An arginine, the first of an adjacent pair in a loop near the C-terminus, marks this site on a bacterial DUF4258 domain-containing protein. The rest of the site spans helices, strands and loops, mixing charged side chains with hydrophobic ones.

Target sequence: MDEYEFKIHSFDLLEERKIPKEWIFNTLNLPDKIEYNDDNTVHYIKTILEFGNRYLRVVVNPATKPKKIITFFFDRRIKEI

Starting antibody Fv: VH: QVQLQQSGAELMKPGASVKISCKATGYTLADSNIEWVKQRPGHGLEWIGEILPYYSLTHYNEKFKGKATFTADKSSNTAYMQLSSLTSEDSAVYYCARESMEDYGFYLYWGQGTSVTVSS VL: DIKMTQSPSSMYASLGERVTITCKASQDVKNELNWFQQKPGKSPKTLIYRADKLLDGVPSRFSGSGSGQDYSLTISSLEYEDMGIYYCLQYDHSQDTFGSGTKLEIK

Here is the predicted structure of the unmutated complex.
């Protein structure tokens, strides 16, 4: 069981981008794809059916407890999962 | 107030490399993409690619893979594009542009441009 | 890649005239489309983002409309300072693509 906490900037992003926290946590808990980056971040990717099947990417620093949600965005560069 | 300040004009010889800077003020790099755009006289605007500076996540237009390389320095709030193996076709004005977090808009703010001229 | 077709490629118009420039995408771009103005020797200046949203500081005579594949930029009453080249851009797909531009001149 993983615990997650928003980094201060990523909390502000929720309101600015009007992204439901539900979509963030659905992506973290039931990702369609997980990528492990060379910078030691973990990227969780999920298709969001409620938003035109766009791909939500959630970026996490796993090195702390709780793990930090660094940022999230709809990644238009993904061709397919 | 958000501003993008680019480095000055460059006169280059064929085969050399050049590095163009794009310094952001008024926001942190953690929150936005920087887009790079090429404009040759009479050829309109071409997307080169993007970097998300905080994560060094990059996407390149296939035409520019091997030509352009993006980096960022978070401490100076500056993004960079390096162009390698310069030819006359690389003579152009190069722009950086960024998204706004407000309304999730792209290309709202543009740098002033950097002219690169590759002599024979 | 999404092809962006701008029309017309160039035009002449009179001061005070209503001007419309169009941009057609080869696929639905879901209103993820900007309009830019570029004057000689200057960087592009964003006028409209997300198809119909006027950027702060842009004169209200500029407006954007459209959906799906078909988008328009309208200048309600042309002013001398509006001369320049106008571009559309889509950013909905994996590659961002610009229209070829519309040169607007005052006759």
């Amino acid at each position: 069981m993983d615990e997650y906490e928003f980094k201060i900037h990523s909390f502000d992003l929720l309101e600015e981008r009007k992204i439901p926290k539900e979509w963030i946590f659905n992506t973290l808990n039931l990702p369609d794809k997980i990528e492990y980056n060379d910078d030691n971040t973990v990227h969780y990717i999920k298709t969001i059916l409620e938003f035109g099947n766009r791909y939500l990417r959630v970026v996490v620093n796993p090195a702390t407890k709780p793990k930090k949600i660094i940022t999230f965005f709809f990644d238009r560069r993904i061709k397919e999962i | 107030q958000v501003q993008l300040q680019q480095s000055g004009a460059e006169l280059m010889k064929p085969g050399a490399s050049v590095k163009i800077s794009c310094k952001a003020t008024g926001y942190t790099l953690a929150d936005s993409n920087i887009e790079w755009v090429k404009q040759r006289p009479g050829h309109g605007l071409e997307w080169i690619g993007e970097i998300l500076p905080y994560y060094s996540l990059t996407h390149y237009n296939e035409k520019f893979k091997g030509k352009a390389t993006f980096t960022a320095d978070k401490s100076s709030n500056t993004a960079y594009m390096q162009l390698s193996s310069l030819t006359s076709e690389d003579s152009a004005v190069y722009y950086c542009a960024r998204e706004s977090m407000e309304d999730y808009g792209f290309y709202l703010y543009w740098g002033q441009g950097t002219s690169v001229t590759v002599s024979s | 890649d999404i092809k962006m077709t701008q029309s017309p490629s160039s035009m002449y118009a009179s001061l005070g005239e209503r001007v419309t420039i169009t941009c057609k995408a080869s696929q639905d771009v879901k209103n993820e489309l900007n309009w830019f103005q570029q004057k000689p020797g200057k960087s592009p200046k964003t006028l409209i983002y997300r198809a119909d949203k006027l950027l702060d500081g842009v004169p209200s005579r500029f407006s954007g409309s459209g959906s799906g594949q078909d988008y328009s930029l309208t200048i309600s009453s042309l002013e001398y300072e509006d001369m320049g080249i106008y571009y559309c851009l889509q950013y909905d797909h994996s590659q961002d693509t610009f229209g070829s531009g519309t040169k607007l001149e005052i006759k």

All structures and outcomes were computed, with none measured by experiment. Numbering is sequential along each chain. Binder residues are labelled VH or VL, and unlabelled residues belong to the target. Each variant was built on the working design, the best so far, which was initially the starting Fv.

The first variant was VH T28I/H59R, in CDR-H1 and CDR-H2. The starting Fv had no reliable pose, so neither original residue had a known partner. Following these mutations, the complex showed impaired predicted binding, and they were dropped. The pose remained uncertain, leaving no contacts to explain the loss.

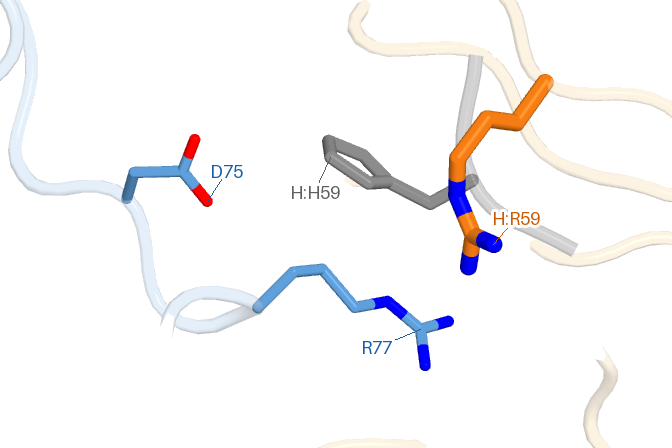
VH H59R near target D75 and R77, with the old side chain in gray, the new one in orange and target residues in blue. Dashes in these pictures mark polar contacts in a single prediction; the text goes by what most predictions agree on, which may be fewer bonds.

VH Y104V with VL D96S removed a ring from CDR-H3 and a charge from CDR-L3, neither with assignable contacts. Carrying both, the binder was predicted to be weaker than the working design. No dependable pose emerged, though giving up an acid may have been costly against so basic a site.

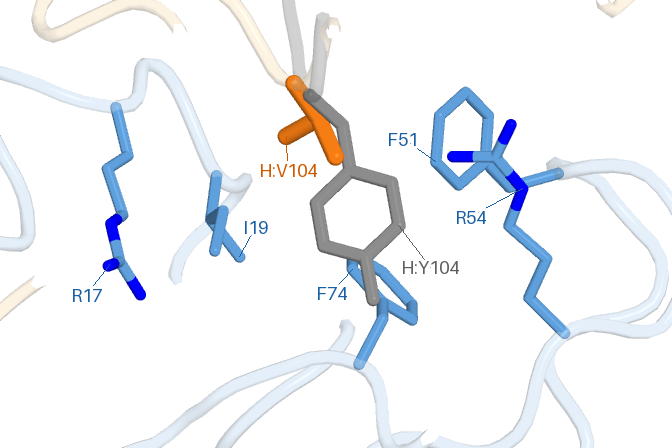
VH Y104V near R17, F51, R54 and F74, with the old binder overlaid on the new pose.

VH E50Q/D103H replaced acids in CDR-H2 and CDR-H3, again with no known partners. When the pair was introduced, modelled binding was weakened. The binder still could not be placed reliably, and lost negative charge was only a plausible cause.

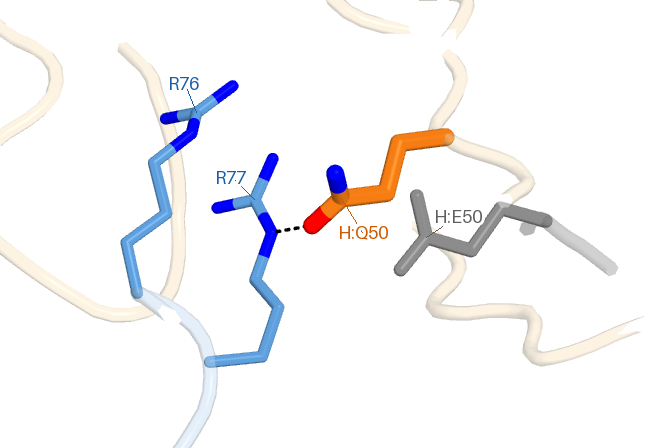
VH E50Q beside R76 and R77.

VH E50D shortened that same CDR-H2 acid while preserving its charge. Introducing it kept the predicted affinity about level, and it was not adopted. With the pose unresolved, this only hinted that charge mattered more than reach here.

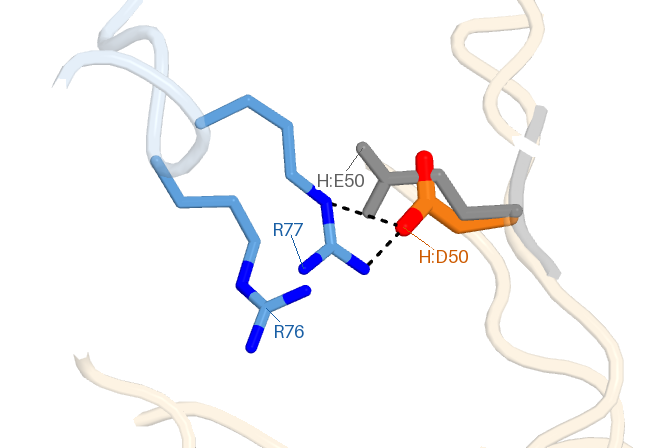
VH E50D beside R76 and R77, with the old binder overlaid on the new pose.

VH Y104H with VL Y91F exchanged tyrosines of unknown role in CDR-H3 and CDR-L3 for other rings. The complex showed essentially unchanged computed binding. There was still no trustworthy pose to interpret, and the starting Fv remained the working design.

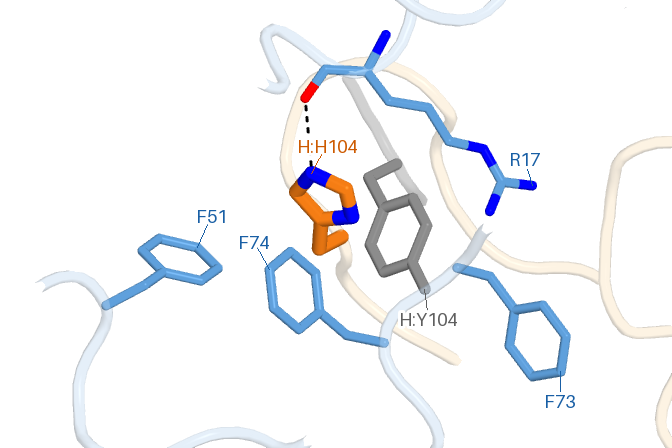
VH Y104H near R17, F51, F73 and F74.

VL Y91L put a smaller, aliphatic side chain at that CDR-L3 position. Carrying it, the binder was expected to bind more strongly, and it became the working design. A credible pose now appeared, with VL L91 just grazing R76. So light a contact hardly explained the gain, but removing the ring may have let the arginine loop settle against the antibody.

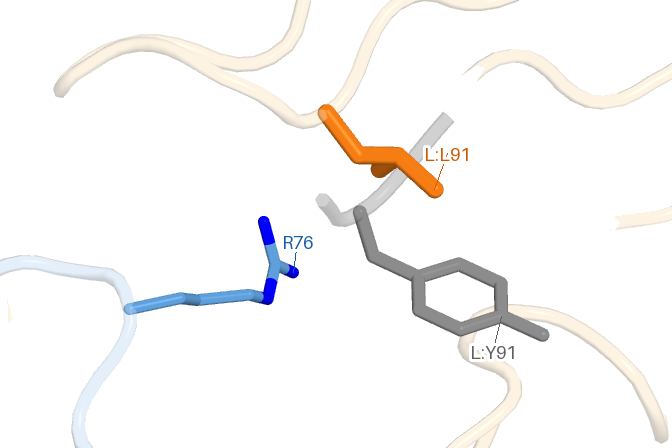
VL Y91L beside R76.

VH L57A/F106L trimmed a CDR-H2 leucine that lay against F73 and a CDR-H3 phenylalanine that lay against R76. When these mutations were introduced, predicted binding was weakened, and they were discarded. The pose became uncertain again, suggesting that at least one of these hydrophobic contacts had helped to hold it.

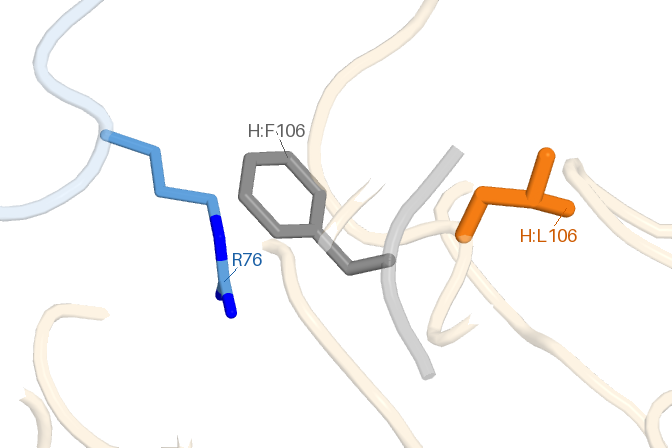
VH F106L beside R76.

VH S32Y/Y55A enlarged one side chain and shrank another. VH S32, in CDR-H1, had only brushed R17, whereas VH Y55, in CDR-H2, had hydrogen-bonded to D39, T41 and H43 and packed against H43 and V59. Introducing the pair raised the predicted affinity, and both were carried forward.

VH Y32 hydrogen-bonded to E16, and VH A55 rested on F73. Nearby, VH S56 gained a hydrogen bond to D39, VH L57 met R57, and VH Y54 moved from H9 and I70 to F73. An unfavorable approach of VH D31 to E16 also disappeared. The loops seemed to have found a better fit, although neither mutation could be credited alone.

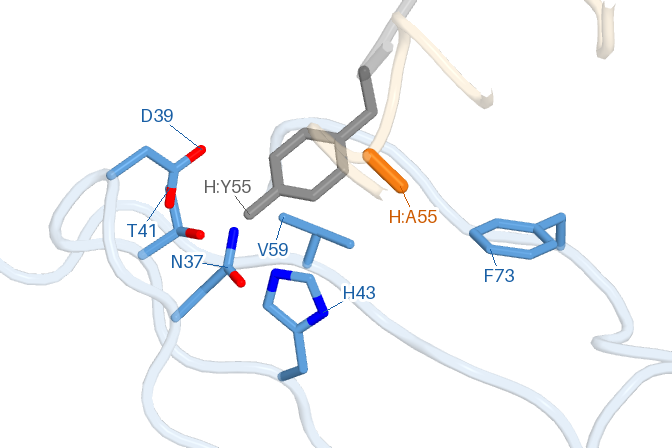
VH Y55A among N37, D39, T41, H43, V59 and F73.

VH E102G with VL S94T changed a CDR-H3 glutamate with no persistent contact and a CDR-L3 serine with a backbone hydrogen bond to R77. Following these mutations, the complex showed improved modelled binding, and this became the working design.

VL T94 kept the hydrogen bond and added packing against R77 and K79, plausibly helped by its extra methyl group, while VH G102 skimmed R17 and F74. VH Y32 packed against E16, and VH Y54 returned from F73 to H9 and I70. The gain came despite VH E35 losing a salt bridge to R76 and VH Y104 leaving F74.

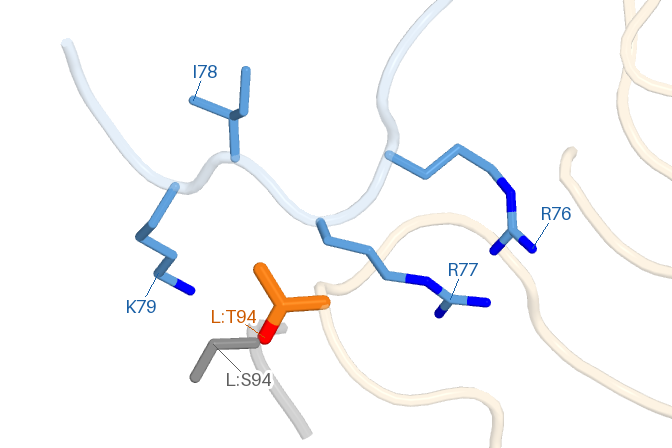
VL S94T beside R76, R77, I78 and K79.

VH S56G removed the CDR-H2 side chain that hydrogen-bonded to D39 and packed against it. The binder was predicted to be weaker, so the serine stayed. The glycine made only glancing contact with N37 and D39, and VH Y54 lost H9. The hydroxyl probably anchored the loop, which glycine may also have made more flexible.

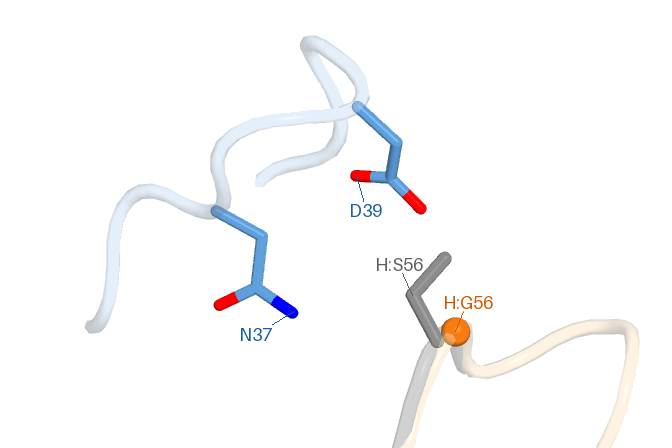
VH S56G near N37 and D39.

VL L91F/T94I enlarged two CDR-L3 residues. VL L91 by then packed against R76 and VL T94 against R77 and K79, each also making a backbone hydrogen bond to its arginine. When the pair was introduced, computed binding was weakened, and it was set aside. Those hydrogen bonds survived, but VL I94 no longer packed against R77, and VH A55 lost a backbone hydrogen bond to N37. The extra bulk may have shifted the binder.

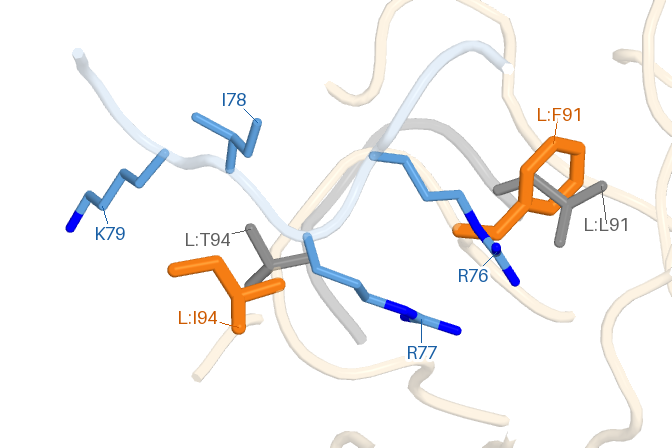
VL L91F/T94I beside R76, R77, I78 and K79.

VH T28I returned on its own, replacing a CDR-H1 threonine that had no lasting contact. Introducing it raised the predicted affinity, and it joined the working design. The isoleucine packed against H9, apparently extending the interface with a nonpolar contact on the histidine ring. Its earlier poor showing could have reflected the accompanying VH H59R or the unsettled pose.

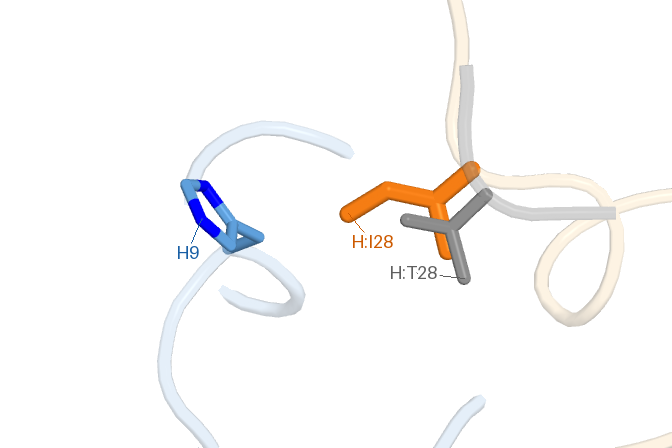
VH T28I beside H9.

VH E35A/L57I altered a CDR-H1 glutamate, at this stage salt-bridged to both R76 and R77, and the CDR-H2 leucine lying against H43 and R57. Following these mutations, the complex showed impaired predicted binding, and neither was kept. VH I57 retained the leucine's partners, whereas VH A35 made no stable contact and VH E50 stopped packing against R77. The missing carboxylate was the likelier cause, though it was not tested alone.

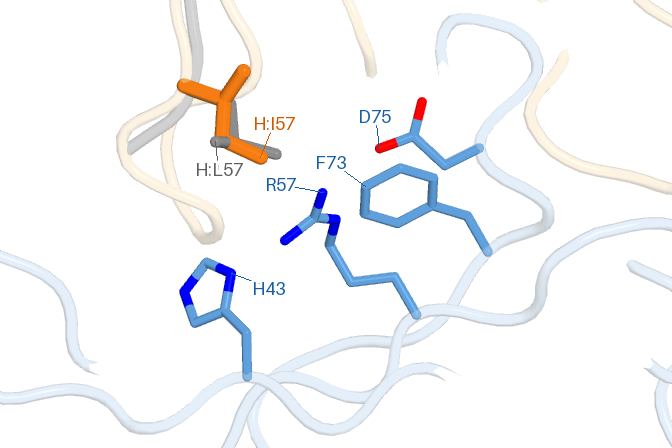
VH L57I near H43, R57, F73 and D75.

VH S100N/G105N placed amides at two CDR-H3 positions that had made no consistent contact. Carrying them, the binder was expected to be stronger, and it became the working design. VH N105 packed against R76, while VH N100 stayed clear of the target. VL D92 gained a backbone hydrogen bond to K79, although VL E32 lost its salt bridge to R54 and VH E50 its packing against R77. Closer enclosure of R76 may have helped, as may a change in loop shape.

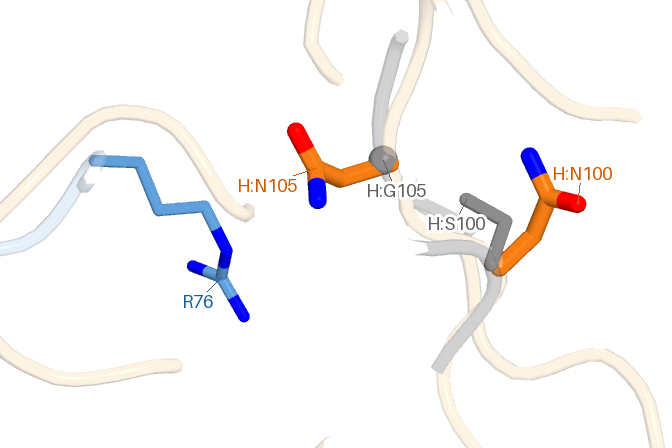
VH S100N/G105N near R76.

VH Y54L/M101L substituted leucines for a CDR-H2 tyrosine lying against I70 and T71 and a CDR-H3 methionine lying against R17 and F73. When they were introduced, modelled binding was weakened, and the originals were retained. Both leucines kept the same partners, and VL E32 even regained its salt bridge to R54, so the contacts did not account for the loss.

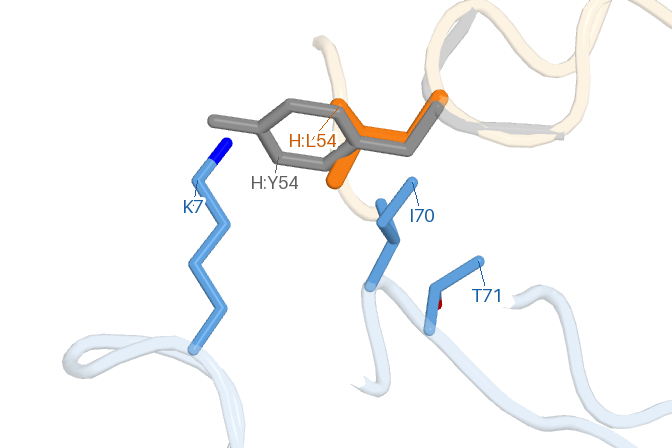
VH Y54L near K7, I70 and T71.

VH E99D/G102D, both in CDR-H3, shortened a glutamate salt-bridged to R76 and added an acid where glycine had lightly touched E16 and R17. Introducing the pair lowered the predicted affinity, and it was rejected. VH D99 still paired with R76, and VH D102 grazed E16. VH D103 traded its salt bridge to K18 and its backbone hydrogen bond to R54 for a salt bridge to R54. Repulsion from E16 or the loss of glycine's flexibility may have disturbed the loop.

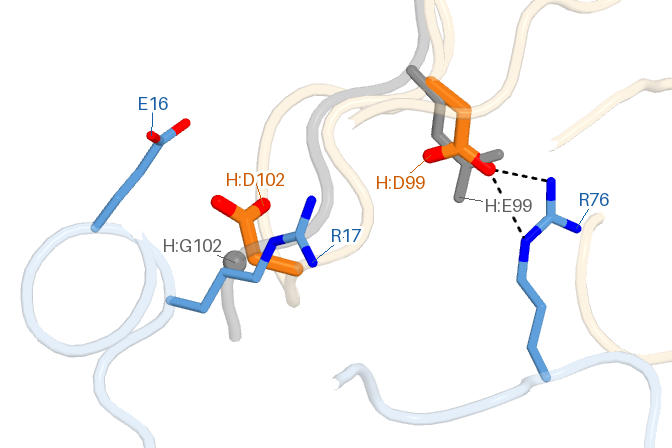
VH E99D/G102D near E16, R17 and R76.

The best design overall combined VH T28I/S32Y/Y55A/S100N/E102G/G105N with VL Y91L/S94T. It was predicted to bind far better than the starting Fv, with a confidently modelled interface.

Final sequence: VH: QVQLQQSGAELMKPGASVKISCKATGYILADYNIEWVKQRPGHGLEWIGEILPYASLTHYNEKFKGKATFTADKSSNTAYMQLSSLTSEDSAVYYCARENMGDYNFYLYWGQGTSVTVSS VL: DIKMTQSPSSMYASLGERVTITCKASQDVKNELNWFQQKPGKSPKTLIYRADKLLDGVPSRFSGSGSGQDYSLTISSLEYEDMGIYYCLQLDHTQDTFGSGTKLEIK

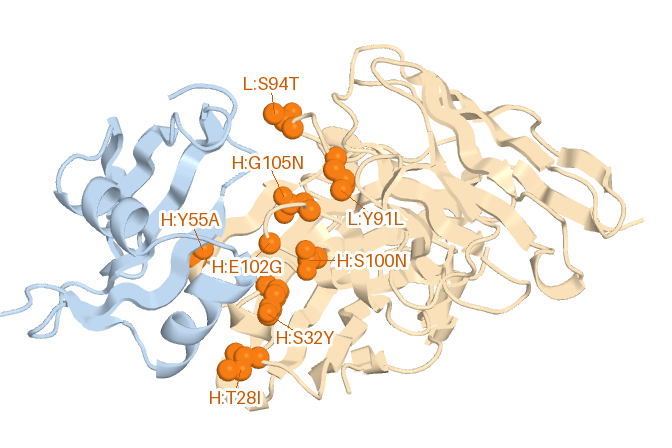
The whole final complex, with the target in pale blue, the binder in pale orange and side chains that differ from the start as orange spheres.

Above all, the predictions favored surrounding R76 and R77 with acids: VH E35 and VL D96 paired with both, VH E99 with R76 and VH E50 with R77. Packing completed the enclosure, with VL L91 and VH N105 against R76 and VH W47 and VH H59 against R77. The CDR-L3 backbone at VL L91, VL D92 and VL T94 hydrogen-bonded to R76, K79 and R77, respectively.

Elsewhere, they favored nonpolar side chains at VH L52, VH A55 and VH M101 against F73, at VH L57 against R57 and at VH I28 against H9, along with the ring of VH Y54 over I70 and T71. Hydroxyls suited the target's acids, VH Y32 at E16 and VH S56 at D39, while the acidic VH D103 suited K18.

The changes to avoid were removing the VH S56 hydroxyl and, less certainly because they were tested in pairs, neutralizing the acids around the arginines, trimming VH L57 and VH F106, enlarging VL L91 and VL T94, swapping VH Y54 and VH M101 for leucines, or placing an acid at VH 102, close to E16.